Biochemist: The target is the capsid cement protein from Eubacterium.

Target sequence: MAKIGISINQSPVVVGVSAADIADGRMKGVKFDTSGKIVICSTAGEAAAGILIVQGDKDVKAGEEVTVQIKDIGYAKAGAAIKAGDLVAVDADGTFKTAAASQFIVGMAVTEAKAAGSVFQIQLIKGGYVPGASA

Starting minibinder: GLTLRTIRRAAEFFQRRFGGNFKEKDPELRRFYIRRAYNQIAAYLQRKRINDGGKVSPRDLQRFIERNFGMSERAARRAAREIIRVIRYYASQ

Folding the sequences together gives this model.
């Protein structure tokens, strides 16, 4: 009956190669490009693979390895106010906002973000797309 | 070579020895980064095992540590050297 709750070797992160220089990528949404490299999301509501986990003050250079959190609870940078419980999507700068119609649900806000730039807790879900608005 | 056992030992070592070197000041985020440190190093080394025949460049590992953990250049260089010492030790077993 219980098949998957036993593994304690599951990891919420992967390490990949950055496709580009990243100057301000902490806690932003990322995706894999067609070569399998990491890029900050740049289109509002696009499907994201996870959240960039970097702590350093120095910029990431193209070709360097970076950590992406792909599941579990993590921390994300808001691009606008978000209420706890909201489903969230990426915005065009890789920050997070409440998901709108037809946007990819990256996760659910566990805590609120009071304003753009706020850090909040997110439960990563990758829940498909919010349905489109009625025609 | 760079076995899963060696990867676990190196990641455990880094978390225990260098978790205190992170610059993050917010206690909640600091605990989060320390908790993730094991997984980040393990994932890095697994990538080297899978893609690079288990070869670990000291300079590339130092850069990864600097960027991903916010350690000073000096501390990251020390951490990279110590991780490689751990890897070599278990490879000789």
């Amino acid at each position: 009956m219980a098949k998957i709750g036993i593994s304690i070797n599951q990891s919420p992160v992967v390490v990949g190669v950055s496709a580009a220089d990243i100057a301000d990528g902490r806690m932003k949404g990322v995706k894999f490009d067609t070569s399998g490299k990491i890029v900050i999301c740049s289109t509002a509501g696009e499907a994201a693979a996870g959240i960039l986990i970097v702590q350093g003050d120095k910029d990431v250079k193209a070709g360097e390895e970076v950590t992406v959190q792909i599941k579990d609870i993590g921390y994300a940078k808001a691009g606008a106010a978000i209420k706890a419980g909201d489903l969230v999507a990426v915005d065009a700068d890789g920050t997070f906002k409440t998901a709108a119609a037809s946007q990819f649900i990256v996760g659910m806000a566990v805590t609120e973000a009071k304003a753009a730039g706020s850090v909040f807790q997110i439960q990563l879900i990758k829940g498909g797309y919010v349905p489109g608005a009625s025609a | 070579g760079l076995t899963l056992r060696t990867i676990r030992r190196a990641a455990e070592f880094f978390q225990r020895r260098f978790g205190g070197n992170f610059k993050e000041k917010d206690p909640e985020l600091r605990r989060f980064y320390i908790r993730r440190a094991y997984n980040q190093i393990a994932a890095y080394l697994q990538r080297k095992r899978i893609n690079d025949g288990g070869k670990v460049s000291p300079r590339d590992l130092q850069r990864f540590i600097e960027r991903n953990f916010g350690m000073s250049e000096r501390a990251a260089r020390r951490a990279a050297r110590e991780i490689i010492r751990v890897i070599r030790y278990y490879a000789s077993q």

Structural biologist: Every structure and binding outcome here is a computed prediction, with nothing measured.

Biochemist: How does the binder with Glu24→Tyr/Arg47→Trp/Arg67→Ala compare with the starting design?

Structural biologist: It is predicted to bind about as well, so the start stays. Binder loop position 24 loses its salt bridge to target Arg26. In helix 2, Trp47 replaces a salt bridge to target Glu65 with a hydrogen bond and reaches target Val17. In helix 3, Ala67 gives up bonds to the target's Gln55–Asp59 loop and Glu64. Gains elsewhere may offset these losses.

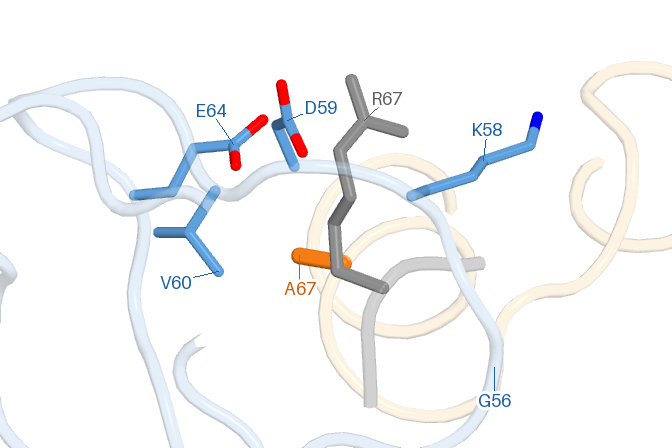
Arg67→Ala, with the old side chain gray, the new one orange, and target residues including Lys58, Asp59 and Glu64 blue. The close-ups each come from a single predicted structure, whose polar contacts are dashed; the description keeps to bonds found in a majority of the models.

Biochemist: Does Glu28→Trp/Phe64→His/Glu66→Thr make the binder more or less sticky?

Structural biologist: Less sticky, the prediction says. In helix 2, Trp28 only grazes target Tyr75, which glutamate hydrogen-bonded. In helix 3, His64 bonds to the backbone of target Glu65 but loses phenylalanine's packing on target Val15 and Val66, while Thr66 drops a salt bridge to target Lys58. Any of these could contribute.

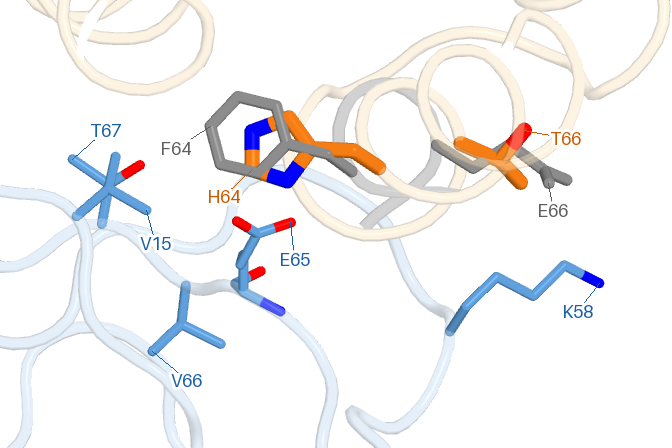
Phe64→His/Glu66→Thr near target Val15, Lys58, Glu65 and Val66.

Biochemist: What does Arg67→Gln do to affinity?

Structural biologist: Predicted affinity is essentially unchanged. Glutamine keeps the backbone bonds to the target loop, losing both the salt bridge to target Glu64 and an unfavorable closeness to target Lys58. Binder Arg63 now pairs with that glutamate, which may make the charge at 67 dispensable.

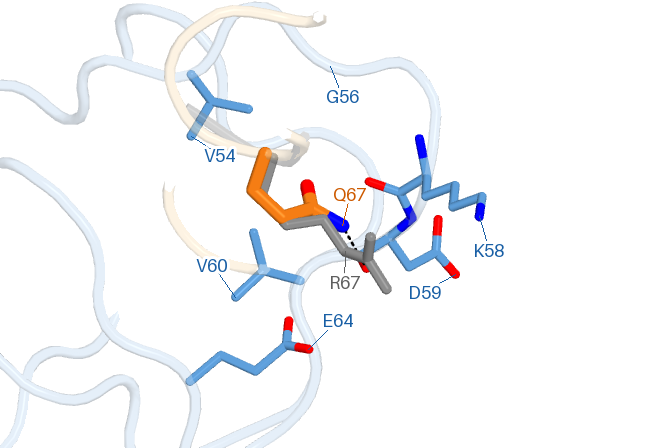
Arg67→Gln beside target Gly56, Lys58, Asp59 and Glu64.

Biochemist: How does Asn68→Tyr compare with the best design so far?

Structural biologist: Its predicted affinity falls far short. Binder Asn68, in helix 3, hydrogen-bonds to target Gln55, Thr67 and the backbone of Glu65. Tyrosine only packs against target Ile53 and Thr67. A compact amide seems to fit this strand's bonding groups as a bulky ring cannot.

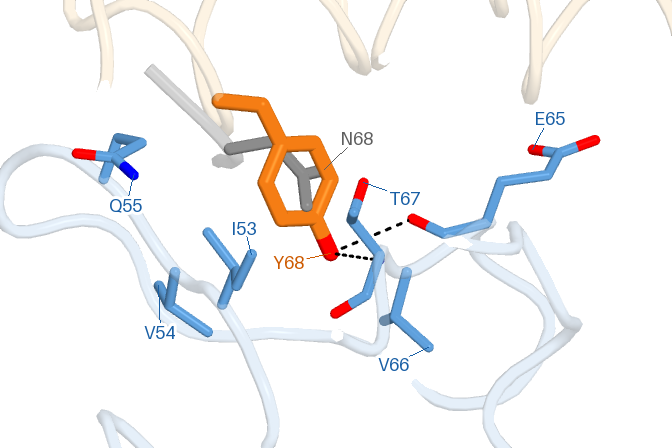
Asn68→Tyr among target Ile53, Gln55, Glu65 and Thr67.

Biochemist: What would you anticipate from Ile41→Met?

Structural biologist: An improvement in predicted binding, making this the best design so far. Neither residue at this helix 2 position touches the target steadily. Binder Tyr33 gains packing on target Arg26 and binder Phe64 loses target Val66, but the contacts offer no clear explanation.

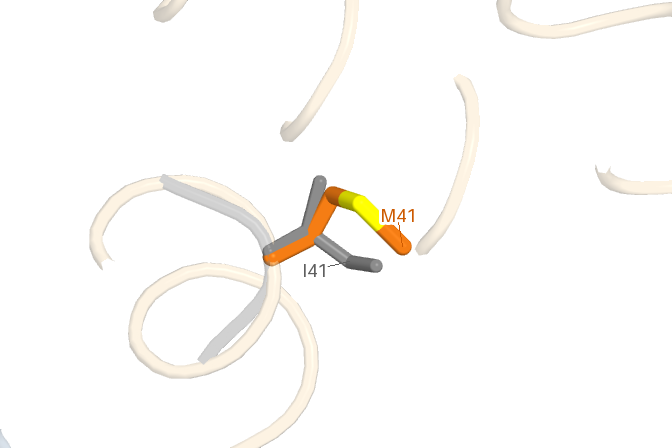
Ile41→Met, with no target residue close enough to draw.

Biochemist: With Met41 in place, is Arg47→Trp expected to keep, gain or lose binding?

Structural biologist: It is expected to lose a great deal. Arginine packs on target Ile4, Gly5 and Val15 and pairs with Glu65. Tryptophan lies along target Val15 to Val17 without that salt bridge, and binder Arg36 loses its bond to the backbone of target Ile73. The charge probably matters, although the earlier combination tolerated tryptophan, perhaps because there it still hydrogen-bonded to the glutamate.

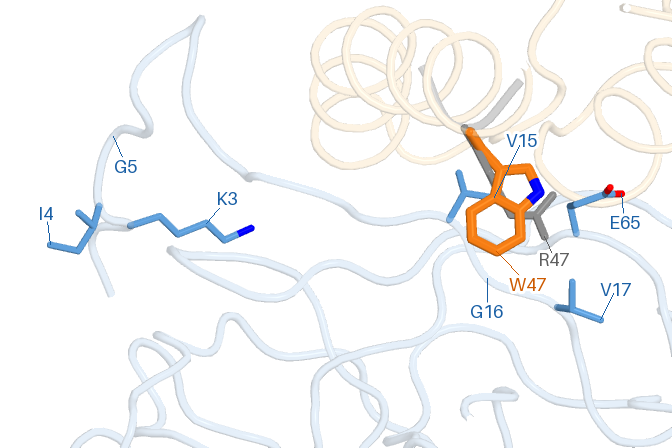
Arg47→Trp near target Ile4, Val15, Val17 and Glu65.

Biochemist: How does the Gln46→Glu candidate bind?

Structural biologist: Much like the best design so far, by prediction, so it is not kept. Glutamine in helix 2 packs on target Ile6, while glutamate finds no steady partner. That contact appears to count for little.

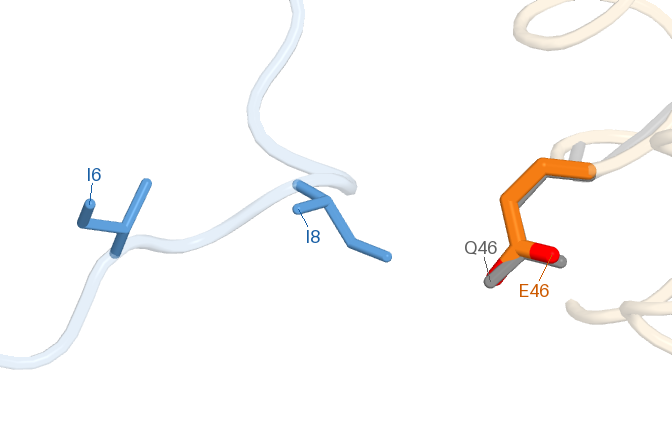
Gln46→Glu near target Ile6 and Ile8.

Biochemist: Does Gln15→Arg change how sticky the binder is?

Structural biologist: It is modelled as about equally sticky and is left out. Neither side chain at this helix 1 position holds a target contact, so the added charge presumably has nothing to engage.

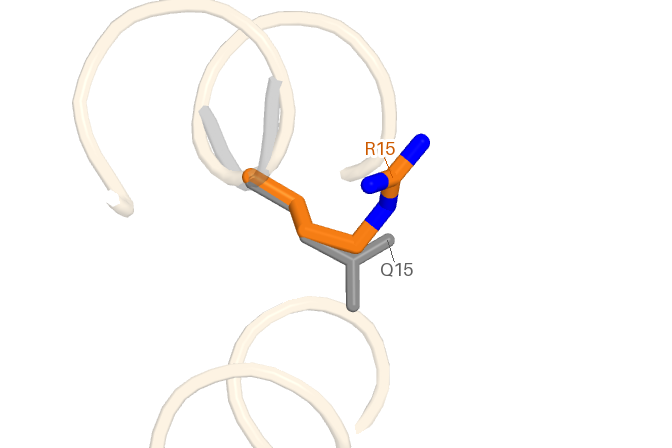
Gln15→Arg, with no target residue within drawing range.

Biochemist: What is the effect of Glu24→Asp/Ala43→Ser/Arg47→Gln on affinity?

Structural biologist: Computed affinity drops sharply. Binder Asp24 keeps the salt bridge to target Arg26. Ser43, in helix 2, adds hydrogen bonds to target Ser11 and Val13 but stops packing on Val15. Gln47 bonds to that valine's backbone and abandons target Glu65. The missing salt bridge is a plausible cause, though this candidate cannot isolate it.

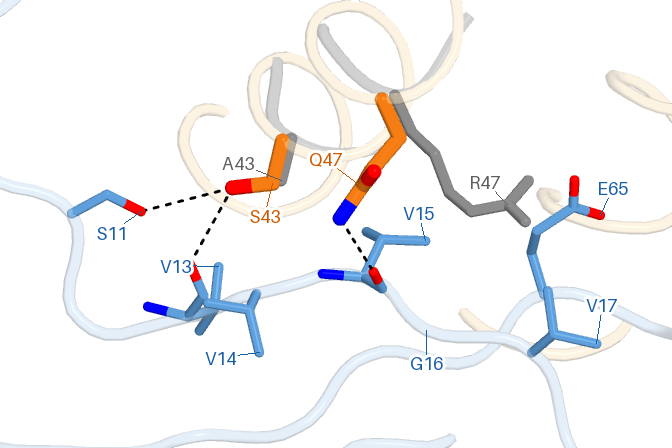
Ala43→Ser/Arg47→Gln beside target Ser11, Val13, Val15 and Glu65.

Biochemist: How does Lys48→Phe compare in affinity?

Structural biologist: It is predicted to fall short of the best design so far. Lysine in helix 2 also forms a salt bridge with target Glu65, whereas phenylalanine makes no lasting contact. Binder Ala43 slips off target Val14 and Val15 too, suggesting that the charge pair helps seat the helix.

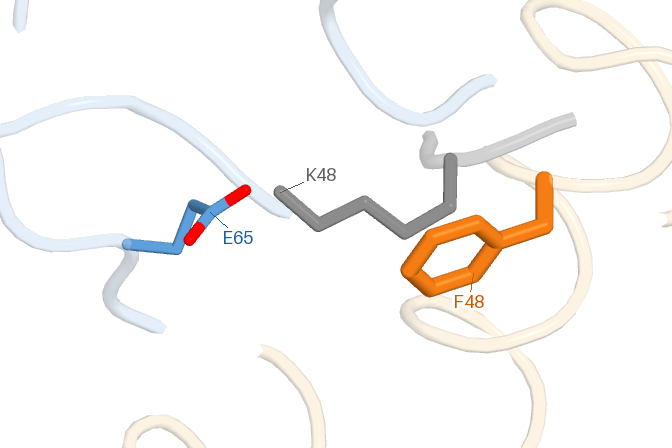
Lys48→Phe near target Glu65.

Biochemist: What outcome would you expect from Phe32→Val?

Structural biologist: A large decline in predicted binding. The phenylalanine ring, in helix 2, covers target Gly74 and Tyr75, while valine reaches only the tyrosine. Binder Arg36 also loses target Pro12 and Ile73. Glycine leaves backbone exposed, which a broad, flat ring probably covers better than a short, branched side chain.

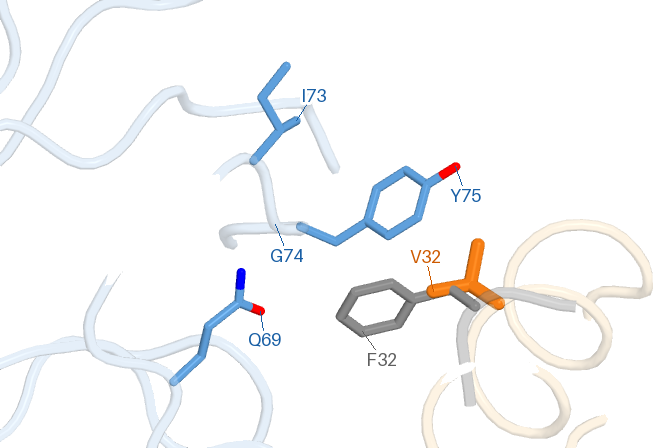
Phe32→Val against target Ile73, Gly74 and Tyr75.

Biochemist: Should Gln46→Glu/Asn51→Ile/Ser57→Asp keep, gain or lose binding?

Structural biologist: It is predicted to gain, and all three mutations carry forward. Binder Glu46 leaves target Ile6 and just brushes Ile8. Ile51, in helix 2, gives up asparagine's contacts with target Ala2 and Lys3. Binder loop position 57 has no steady contact before or after. New hydrogen bonds from binder Arg36 to target Gln69 and binder Gln40 to target Ile53 may help. Glu46 alone changed little, and neither companion can be singled out.

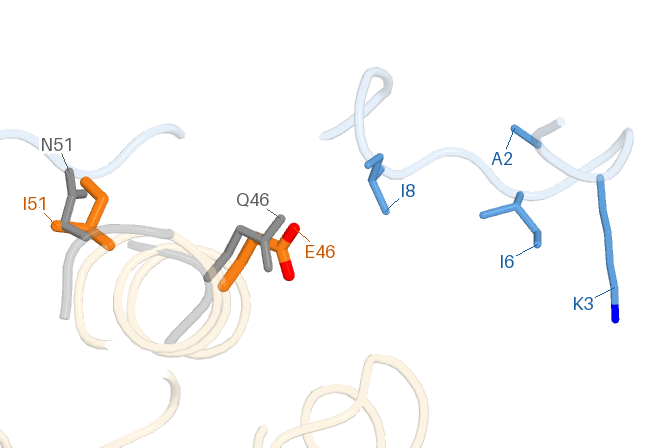
Gln46→Glu/Asn51→Ile near target Ala2, Lys3, Ile6 and Ile8.

Biochemist: On that new background, how does Glu24→Trp/Tyr33→His/Phe69→Gln bind?

Structural biologist: Far more weakly, according to the prediction, which cannot place the binder with confidence. Beforehand, binder Glu24 pairs with target Arg26, Tyr33 in helix 2 bonds to that arginine and packs on target Gln55, and loop residue Phe69 skims that glutamine. Disturbing one patch from several sides may be too much, but the new contacts are unknown.

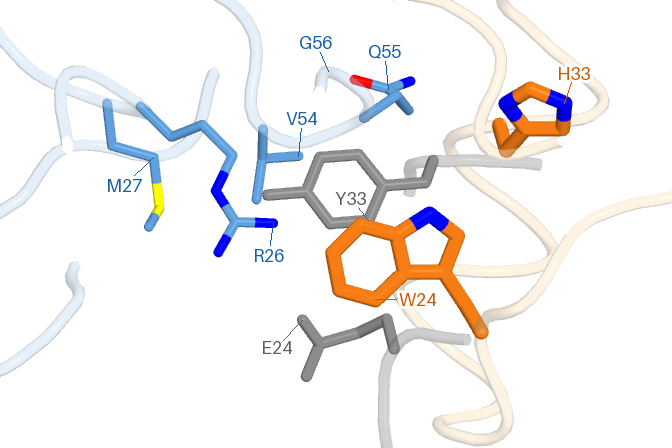
Glu24→Trp/Tyr33→His near target Arg26, Met27 and Gln55.

Biochemist: Is the binder more or less sticky with Arg36→Glu?

Structural biologist: Much less sticky in the prediction, again with no reliable bound arrangement. Arginine in helix 2 packs on target Pro12 and hydrogen-bonds to Gln69 and the backbone of Ile73. Glutamate is shorter and cannot donate those bonds, which likely removes an anchor.

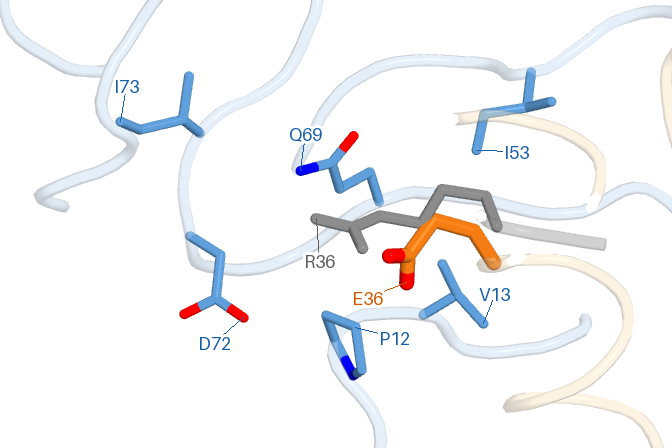
Arg36→Glu among target Pro12, Gln69, Asp72 and Ile73.

Biochemist: How does Tyr33→Glu affect affinity?

Structural biologist: Predicted affinity decreases. Glutamate turns the hydrogen bond with target Arg26 into a salt bridge and still packs on target Gln55. However, binder Lys23 loses its pairing with target Asp57, and binder Gln40 its bond to target Ile53. The ring's bulk may position these contacts better than a charge does.

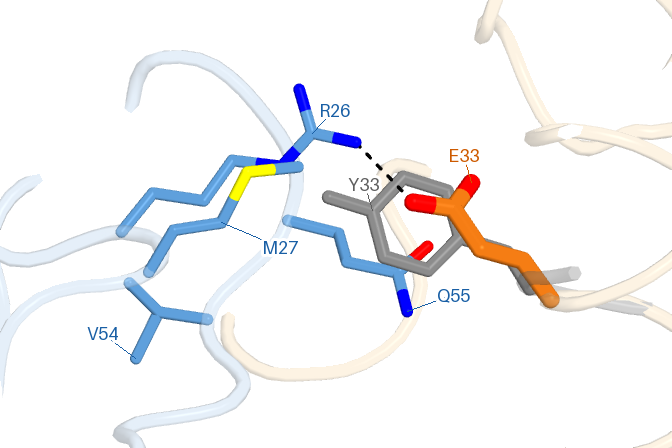
Tyr33→Glu beside target Arg26, Met27 and Gln55.

Biochemist: How does Arg47→Tyr compare with the best design so far?

Structural biologist: It falls well short in predicted affinity. Tyrosine packs on target Val15 and Glu65 but cannot form arginine's salt bridge. As with tryptophan alone, packing seems a poor substitute for polar bonding to that glutamate.

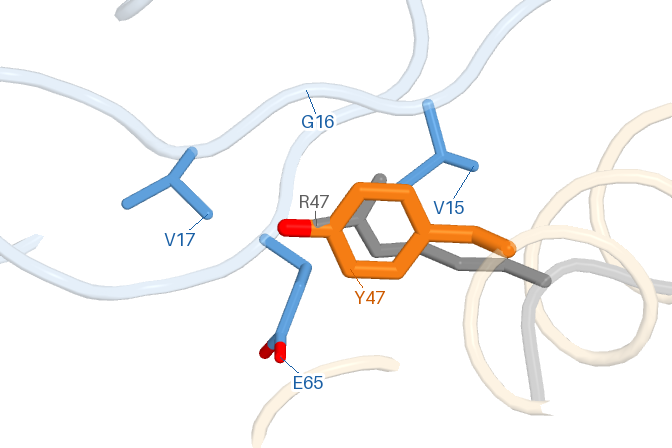
Arg47→Tyr beside target Val15 and Glu65.

Biochemist: What do you anticipate for Asn39→Asp?

Structural biologist: A predicted improvement, so it joins the best design so far. Both residues pack from helix 2 onto target Pro12 and Val13, and binder Arg36 now reaches that valine too. Aspartate might steady this arginine, one helical turn away, though the contacts do not establish that.

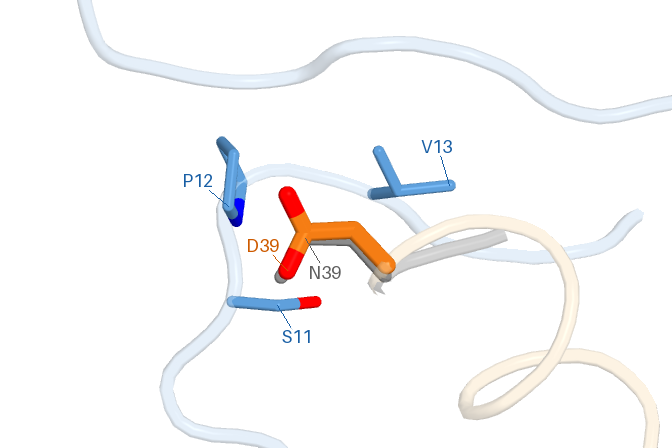
Asn39→Asp beside target Ser11, Pro12 and Val13.

Biochemist: Is Ala43→Ile likely to keep, gain or lose binding?

Structural biologist: It is predicted to lose binding. Alanine sits against target Val13 and Val14. Isoleucine touches target Ser11, Val14 and Val15, but binder Phe64 loses its packing on that last valine. The larger side chain may crowd the helix against the strand.

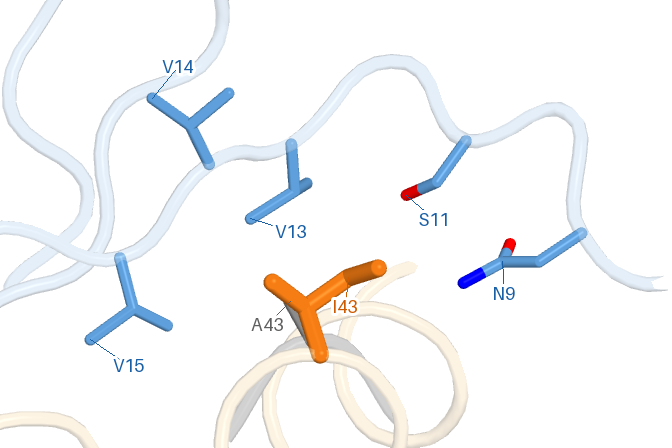
Ala43→Ile against target Ser11, Val13, Val14 and Val15.

Biochemist: Which design is best overall?

Structural biologist: The one carrying Asn39→Asp/Ile41→Met/Gln46→Glu/Asn51→Ile/Ser57→Asp. It is predicted to bind far better than the start, with a confidently modelled interface.

Final sequence: GLTLRTIRRAAEFFQRRFGGNFKEKDPELRRFYIRRAYDQMAAYLERKRIIDGGKVDPRDLQRFIERNFGMSERAARRAAREIIRVIRYYASQ

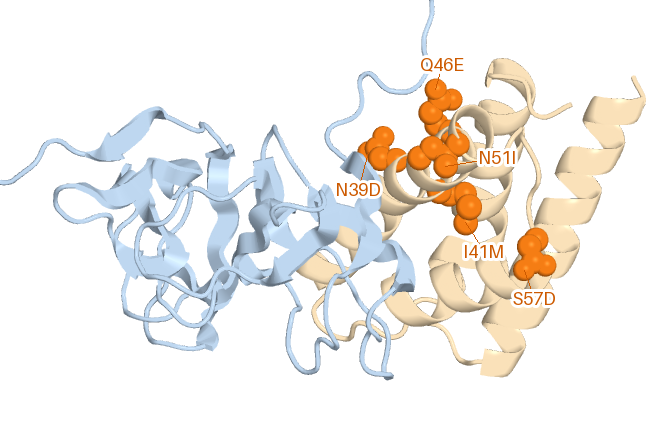
The final complex, with the target pale blue, the binder pale orange and the side chains that differ from the start as orange spheres.

Biochemist: What does this target want from a binder?

Structural biologist: The predictions favor an interface carried by binder helices 2 and 3. Position 32 wants a broad ring over target Gly74 and Tyr75, and 33 prefers tyrosine to glutamate near target Gln55. Position 36 wants a long hydrogen-bond donor reaching the backbone of target Ile73. Positions 47 and 48 favor positive charges facing target Glu65, and 68 a compact amide bonding to the strand around target Thr67. Alanine suits 43 and aspartate suits 39, while 15, 46 and 67 tolerate the changes tried.

The predictions argue against shrinking Phe32, reversing the charge at 36, neutralizing 47 or 48, and adding bulk at 43 or 68. The gains come with those anchors left intact and only modest changes around them.